# Editing a minibinder against formamidopyrimidine-DNA glycosylase

The target is formamidopyrimidine-DNA glycosylase from Bacillota.

Target sequence: MPELPEVETIVRSLEKHLSGLVITSVDLFKPEVIRTPRVDIFTDQIVGRQFQKKLGRRGKYLLLHMSDGLTLVIHLRMTGRLIYCDADLPLEKHTHVIFHLDNGKQLRFADVRRFGRMSLVPTREVPHLPGIKEMGPEPLDTAFSREYLKKELRRRRTRIKSLLLDQCFVAGLGNIYADEALHEAKIHPERLAPDLTSREASGLHKAIIEVISSGIKHRGTTFRDYVDGEGRSGSYQHQLKVYNREGLPCPHCGKPIQRIKVAGRSSYYCSSCQKAK

Starting binder: MRRRAREIFVIIQIDRYEDRDGDNRYKGSIKVFERRGRRYRPLPDHNRRIDYEGTREEIYRELRRSLRELRRELPGARFEFLIRTVRRRRRR

Backbone model:
């Protein structure tokens, strides 16, 4: 599932190619991918729009800024792929949208699970969209401060992994980077958020920033489906310490990595490094 | 008893024309195919074209009506759609 590092990598790769290009036509194979507006309005508004030089991201949302004050907002969900490519590249089986560009190339959206969604909205309305308006600070912004983290840890009586997955607490973390951050901070995923000490909170803050920054540096994590805007795999899977490594040795202490369920999601951790207390 | 539904692939094409005042005008058409494995066989007797330019609302209303008629002409079929929207220049 694309998390902040994967989405940021996609935005960066697309930004290099899309700047200044105009959408000349759209093929919609699965119109239900368009969340808002209605399909007829969507296609009417987007054909003829030009991509801006600087594109954006908020949490796990791609923000493809366009001319005339419009933004194409995309959530890839689990298996969505957004690829800039030549028109003669064979279509993937699950291609749902093709944007034809004035340089003869295409921007394609494919999604095996069909959960990904697109919205075309006025750029000034993006902060007010459901899923965005309540979203917490970006982990790499100064608003995600040690003080913010400590305050929020005391406010929410919930398991720390559940809090990390809550987009209202911090934007863009999912299973992979939450588990990696908790291992780096030496915190058990079932620890209650208010029970973290001040030292543990400071360590967690640092770990989140380090893991997200490293994820971006390595162009995100690929197991099966994630590729960047040019179709290239990420390399962060080679840096993983715990995620998807049940039974393998912890790189810090050598003990086997454990797997448990937290709020219905698999959580990978080292029971020696990350004590339940 | 096993009976496979016909698999019908429909291209809905919407052409948008800009007039001198910057207002948009639209034309619409429907092309119909039957999918047999990896091949698409044209069903031209089911094709439709809206003979006039209209507003977006007018053309979409006529396309929706045409699709309802198409479904009645091909009862029990499984439909897949491609919606293709193209910006066009006016012809002389």
């Amino acid at each position: 599932m694309p998390e902040l590092p994967e989405v940021e990598t996609i935005v960066r790769s697309l930004e290099k190619h899309l700047s200044g290009l105009v959408i000349t036509s759209v093929d919609l194979f699965k119109p239900e991918v368009i969340r808002t507006p209605r399909v007829d309005i969507f296609t009417d508004q987007i054909v003829g729009r030009q991509f801006q030089k600087k594109l954006g991201r908020r949490g796990k949302y791609l923000l493809l800024h366009m001319s005339d004050g419009l933004t194409l907002v995309i959530h890839l969900r689990m298996t969505g792929r957004l690829i800039y490519c030549d028109a003669d590249l064979p279509l993937e089986k699950h291609t749902h949208v093709i944007f034809h560009l004035d340089n003869g190339k295409q921007l394609r959206f494919a999604d095996v699970r069909r959960f990904g969604r697109m919205s075309l909205v006025p750029t000034r309305e993006v902060p007010h969209l459901p899923g965005i308006k309540e979203m917490g600070p970006e982990p790499l912004d100064t608003a995600f401060s040690r003080e913010y983290l400590k305050k929020e840890l005391r406010r929410r009586r919930t398991r720390i992994k559940s809090l990390l997955l809550d987009q209202c607490f911090v934007a863009g973390l999912g299973n992979i980077y939450a588990d990696e951050a908790l291992h780096e901070a030496k915190i058990h995923p079932e620890r209650l958020a208010p029970d973290l000490t001040s030292r543990e909170a400071s360590g967690l803050h640092k770990a989140i920033i380090e893991v997200i920054s490293s994820g971006i540096k390595h162009r995100g994590t690929t197991f099966r489906d994630y590729v960047d805007g040019e179709g290239r795999s990420g390399s962060y899977q080679h840096q993983l310490k715990v995620y998807n490594r049940e039974g393998l040795p912890c790189p810090h202490c050598g003990k086997p990595i454990q797997r448990i369920k937290v709020a219905g999601r698999s959580s990978y951790y080292c029971s020696s490094c990350q004590k339940a207390k | 008893m096993r009976r496979r539904a016909r698999e019908i692939f429909v291209i809905i094409q919407i052409d948008r024309y800009e007039d001198r005042d910057g207002d948009n005008r639209y034309k619409g058409s429907i092309k119909v195919f039957e999918r047999r494995g990896r091949r698409y066989r044209p069903l031209p007797d089911h094709n439709r074209r809206i003979d006039y330019e209209g507003t977006r609302e007018e053309i979409y209303r006529e396309l929706r009506r045409s699709l309802r008629e198409l479904r009645r002409e091909l009862p029990g079929a499984r439909f897949e759609f491609l919606i293709r929207t193209v910006r066009r220049r006016r012809r002389r």

All structures and binding outcomes here are computed predictions, not measurements.

## Round 1

What does T85V/V86T, written here as T85->V/V86->T, do in the binder's fourth strand?

Result: The design is predicted to bind far better and becomes the current lead. V85 gives up a hydrogen bond to target T43 but still rests against T43 and V47, a spot that may favor a nonpolar side chain. Its backbone and the new T86 both hydrogen-bond to target S25. Either edit could account for the gain.

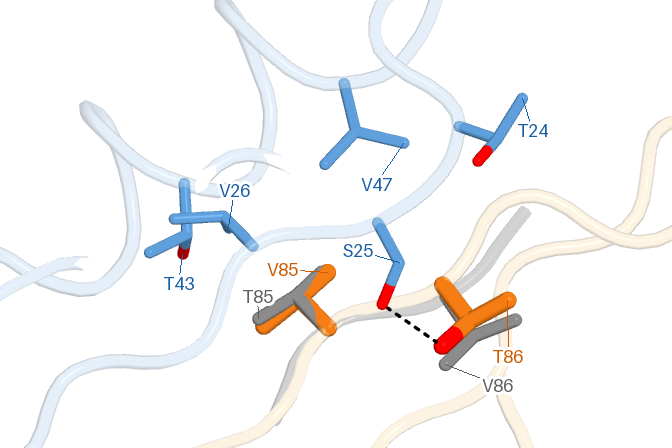
T85->V/V86->T, with old side chains gray, new ones orange, and target S25, V26, T43 and V47 blue. Each close-up shows one of several predicted models, with close polar atoms joined by dashes; the text goes by what most predictions agree on, which may be fewer bonds.

## Round 2

How does N24->R/R87->L, in strands 2 and 4, fare?

Result: It is predicted to bind better, and both edits are kept. N24 only grazed target D44, whereas R24 forms a salt bridge with it, which may outweigh sitting near the target's positive R49. L87 loses contact with target G48 but retains the backbone hydrogen bond to target T24.

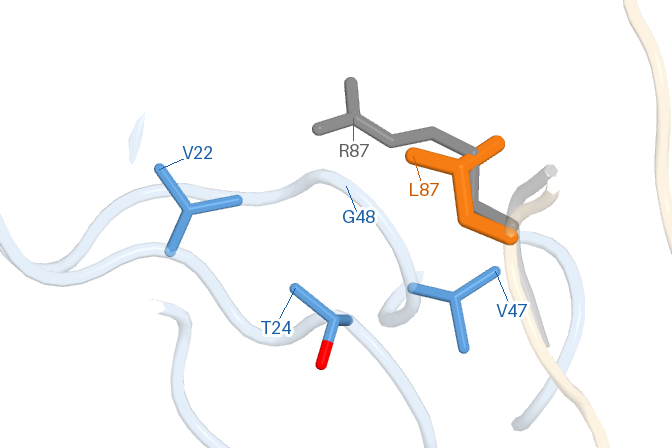
R87->L beside target T24, V47 and G48.

## Round 3

What follows from D51->P/Y60->W/F81->Y, in a loop, helix 1 and strand 4?

Result: Predicted to bind better, this becomes the current lead. Y60 lay against target D40, and the larger W60 also reaches V39, plausibly burying more nonpolar surface. Position 51 still has no lasting target contact and position 81 only skims target L28 and F29, though neither can be ruled out as a contributor.

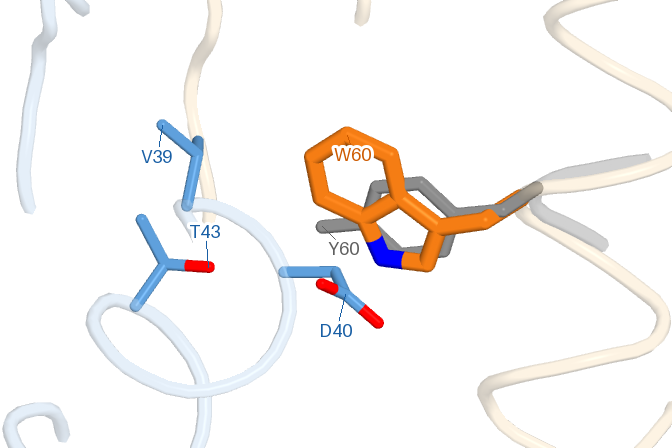
Y60->W with target V39, D40 and T43.

## Round 4

What happens with Y26->V/L82->A, in strands 2 and 4?

Result: The variant is predicted to bind far worse and is dropped. Binder Y26 leaned on target D44 and hydrogen-bonded to it; valine does neither. L82 covered target D27, L28 and F29, while alanine reaches only F29. Both losses may matter.

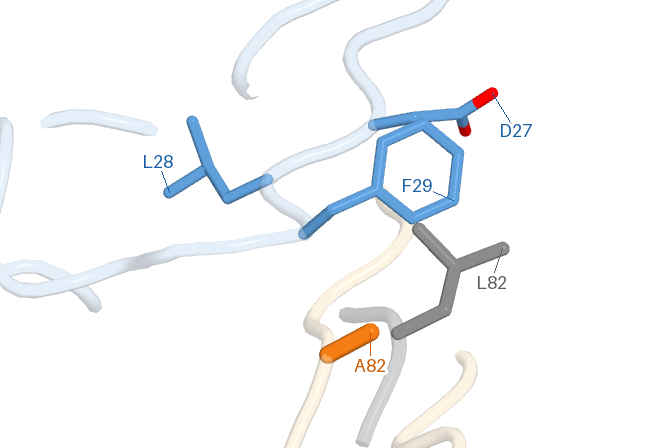
L82->A next to target D27, L28 and F29.

## Round 5

How does R24->K/E80->K, in strands 2 and 4, compare?

Result: It is predicted to bind about as well, so the current lead stays. Lysine preserves the salt bridge to target D44, suggesting that either positive residue serves here. Position 80 makes no consistent target contact before or after.

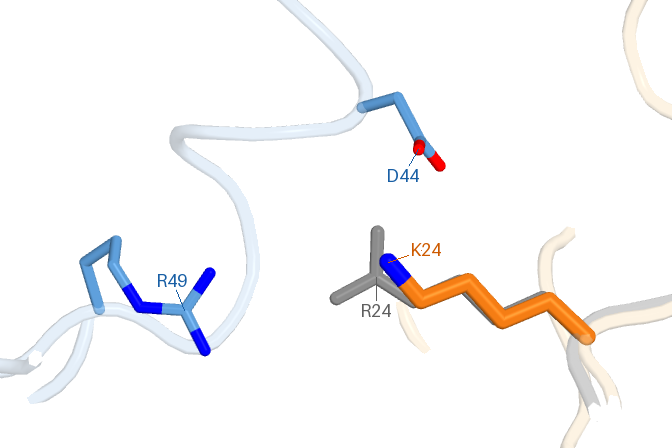
R24->K with target D44 and R49.

## Round 6

What comes of R16->H/R56->Q/T86->I, in strand 1, helix 1 and strand 4?

Result: The edits are discarded, as the design is predicted to bind far worse. H16 touches target D44 but lacks arginine's salt bridge and its hydrogen bonds to the D44 and V47 backbone. Q56 trades salt bridges with target D40 and D44 for a hydrogen bond to the D40 backbone. The hydrogen bonds to target S25 also vanish. Lost charge pairing is one likely cause.

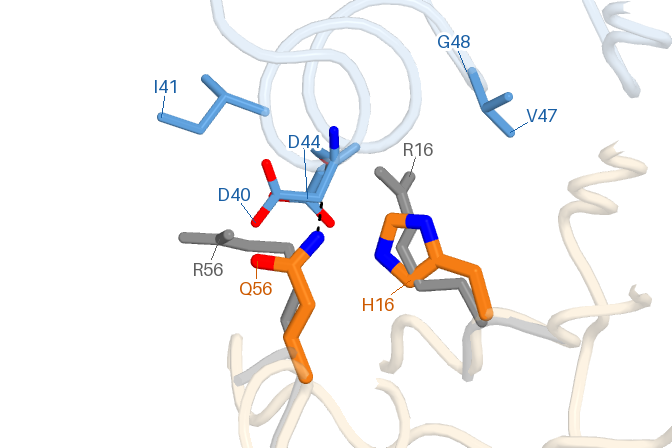
R56->Q and R16->H near target D40, D44 and V47.

## Round 7

What is the effect of E80->N/I83->Y in strand 4?

Result: Predicted binding is essentially unchanged, and neither edit is kept. Like isoleucine, Y83 meets target P31 and pairs with target L28 through its backbone, a bond that needs no particular side chain. Position 80 remains unengaged.

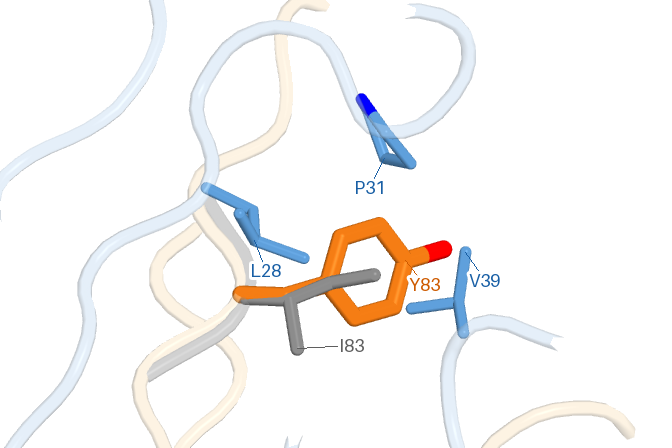
I83->Y beside target L28, P31 and V39.

## Round 8

How about Y81->F/L82->P/L87->Y, all in strand 4?

Result: This design is predicted to bind far worse and is set aside. P82 keeps contact with target F29 but loses D27 and L28. Proline also lacks a backbone NH and may distort the pairing strand. Position 81 stays marginal, and Y87 retains the backbone bond to target T24.

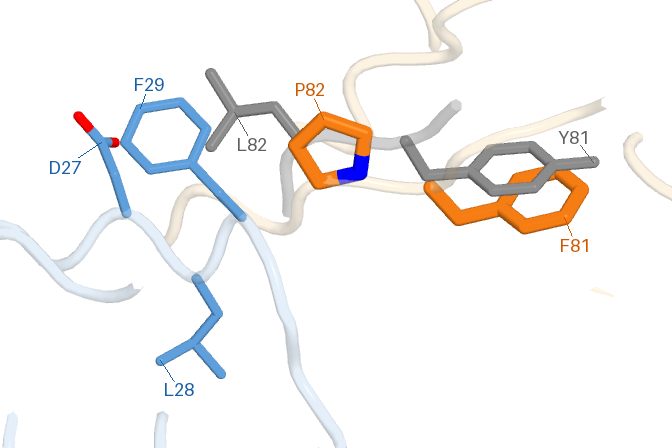
L82->P and Y81->F with target D27, L28 and F29.

## Round 9

What does L82->F/V85->M do in the same strand?

Result: It is predicted to bind worse, so the current lead stands. F82 meets the same target residues as leucine, and M85 keeps valine's contacts while also reaching target D44. The contacts do not explain the decline; the bulkier side chains may fit less well.

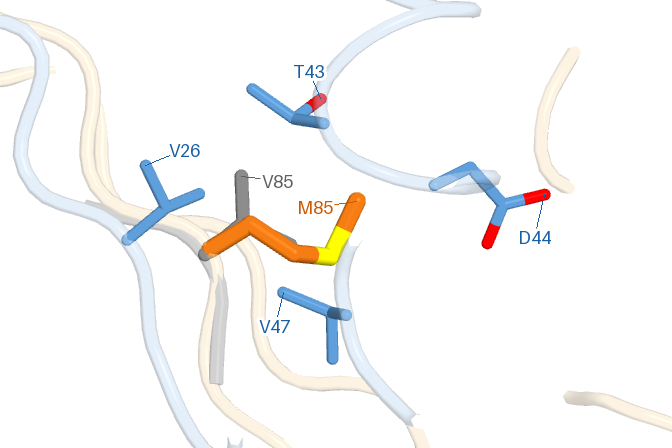
V85->M among target V26, T43, D44 and V47.

## Round 10

How does R16->L/V85->I/L87->R, in strands 1 and 4, turn out?

Result: The variant is predicted to bind worse and is not kept. L16 loses all of arginine's links to target D44 and V47, and binder R56 loses its salt bridge to D44. I85 preserves valine's contacts. R87 adds contact with target V47 and G48, apparently too little to compensate.

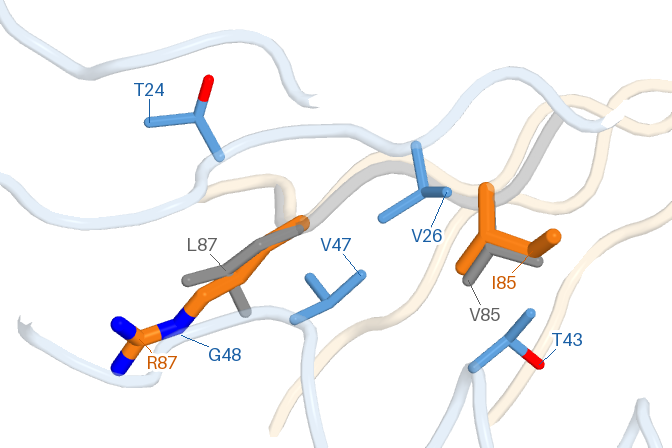
V85->I/L87->R near target T24, T43, V47 and G48.

## Round 11

What happens with E53->Q/E80->D, in a loop and strand 4?

Result: It is predicted to bind much like the current lead, which stays. Neither position holds a steady contact with the target in either form. Elsewhere, binder R56 settles against target D40 and I41, and L87 against target V47, without evident benefit.

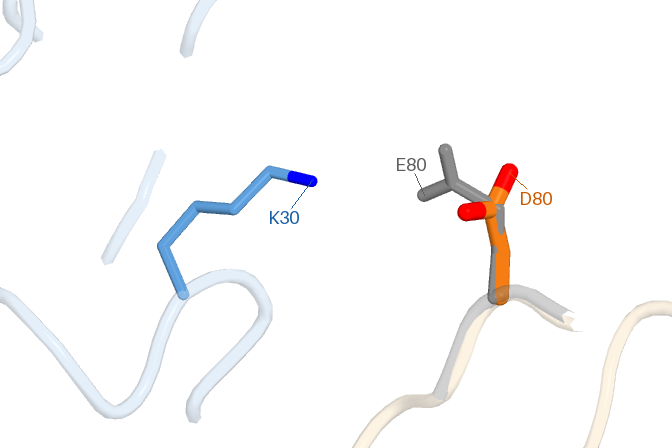
E80->D with target K30.

## Round 12

What follows from R16->Q/R24->Y/I83->F, in strands 1, 2 and 4?

Result: Predicted to bind far worse, the design is dropped. Both arginines formed salt bridges with target D44; now Q16 offers only a hydrogen bond and Y24 no lasting contact. F83 keeps isoleucine's contacts with target L28 and P31. Removing positive charge around D44 probably contributes.

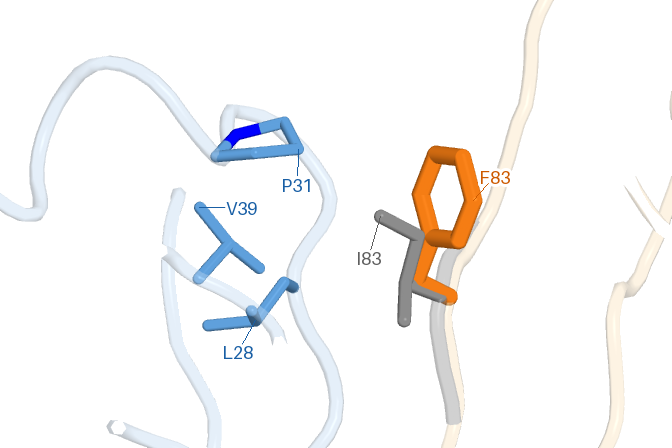
I83->F beside target L28, P31 and V39.

## Round 13

How does R16->Y/I83->F, in strands 1 and 4, fare?

Result: This pair is also predicted to bind far worse and is discarded. Y16 still touches target V47 and hydrogen-bonds to its backbone, but loses its links to D44. F83 again keeps the same partners, so the contacts point toward position 16 without clearing phenylalanine.

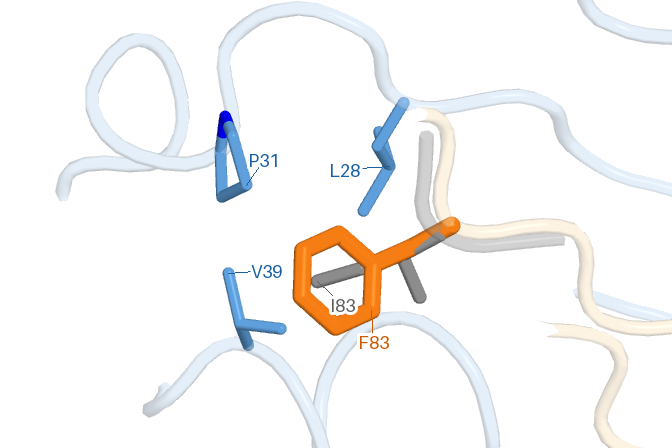
I83->F with target L28, P31 and V39.

## Round 14

What comes of R16->K/I83->L/V85->Y in those same strands?

Result: The current lead remains, since this variant is predicted to bind worse. K16 keeps the salt bridge to target D44 but loses V47, hinting that charge alone cannot replace arginine's reach and hydrogen bonding. The side chain at 83 shifts from target P31 to L28. Y85 gains a hydrogen bond to target D44, while binder R24 loses its salt bridge there.

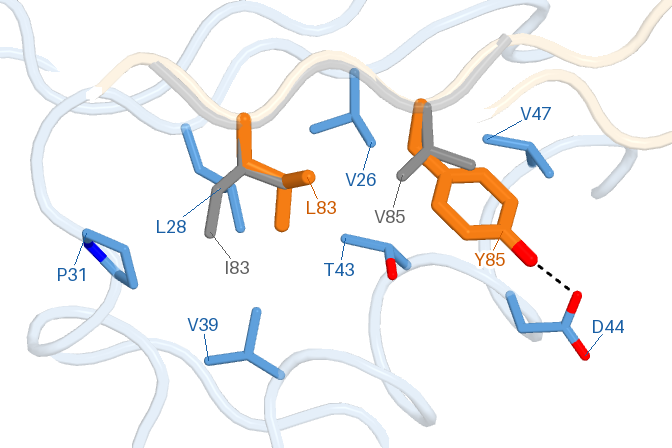
V85->Y and I83->L among target L28, P31, T43, D44 and V47.

## Round 15

What is the effect of L82->M/R84->Y in strand 4?

Result: The design is predicted to bind far worse and is not kept. In the current lead, L82 lies across target D27, L28 and F29, and R84 forms a salt bridge with D27 that tyrosine cannot make. The variant cannot be placed reliably on the target, so its contacts are unknown.

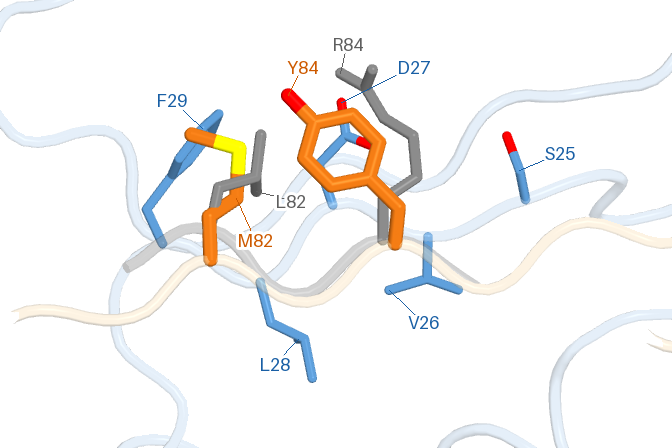
L82->M/R84->Y with target D27, L28 and F29.

## Round 16

How does R16->Y/E80->D, in strands 1 and 4, compare?

Result: It is predicted to bind worse and is set aside. Y16 again holds target V47 but loses D44, while D80 just brushes target K30. Because E80->D was tolerated in round 11, R16->Y is the likely cause. The steeper drop in round 13 suggests that I83->F carried a cost of its own there.

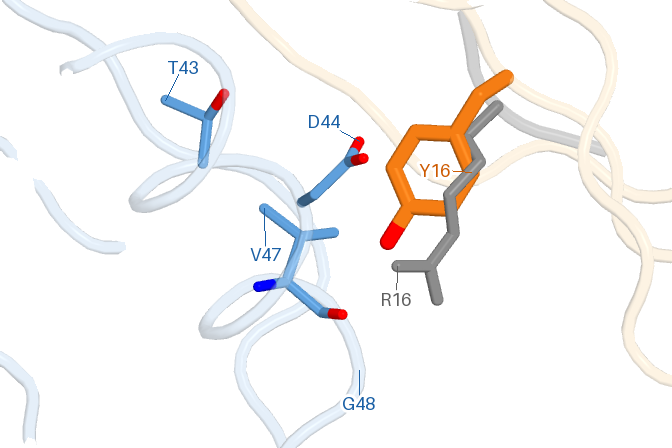
R16->Y near target T43, D44, V47 and G48.

## Round 17

What does D21->R/E69->R, in a loop and helix 1, do?

Result: It is predicted to bind about the same, leaving the current lead in place. Neither position engages the target before or after, so added positive charge seems to offer little away from the interface.

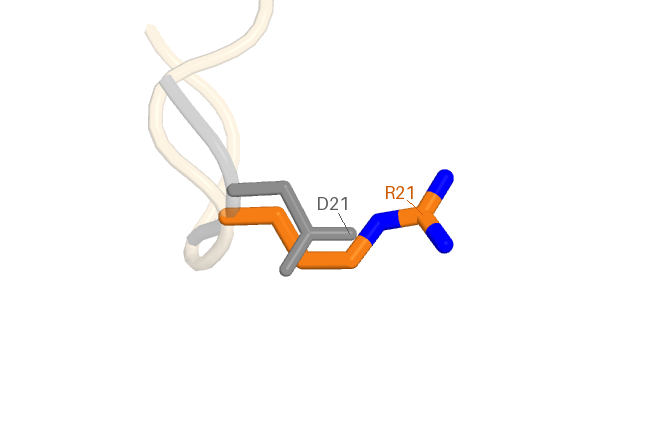
D21->R, with no target residue close enough to show.

## Which design comes out ahead?

The round 3 design, carrying N24->R/D51->P/Y60->W/F81->Y/T85->V/V86->T/R87->L, is the best overall. It is predicted to bind far better than the start, with a confidently modelled interface.

Final binder: MRRRAREIFVIIQIDRYEDRDGDRRYKGSIKVFERRGRRYRPLPDHNRRIPYEGTREEIWRELRRSLRELRRELPGARFEYLIRVTLRRRRR

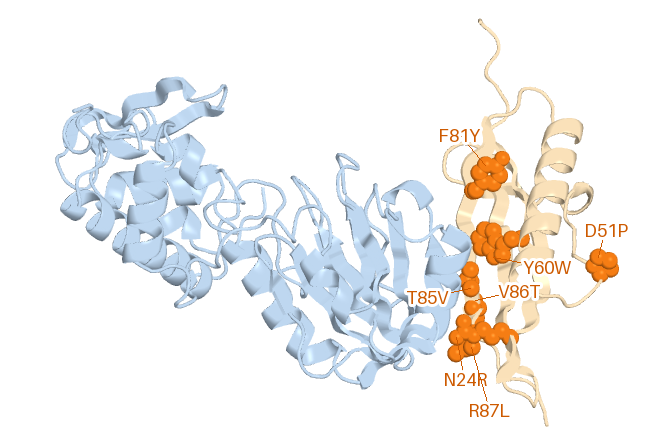
The final complex, with the target pale blue, the binder pale orange and side chains that differ from the start as orange spheres.

## What does this target want from a binder?

The predictions favor a binder strand whose backbone, at positions 83, 85 and 87, pairs with the target strand running from T24 to L28. Along it they favor leucine at 82, a compact nonpolar valine at 85 against target T43 and V47, and threonine at 86 to hydrogen-bond with target S25. Binder R84 supplies a positive partner for target D27.

They also favor positive and hydrogen-bonding side chains facing the target's acidic D40 and D44: arginine at 16 and 56, arginine or lysine at 24, and tyrosine at 26. Tryptophan at 60 extends the contact to target V39.

The predictions argue against replacing binder R16 or L82, or putting anything larger than valine at 85. Every such variant fared worse, although each carried other edits too. Charge changes away from the interface made little predicted difference.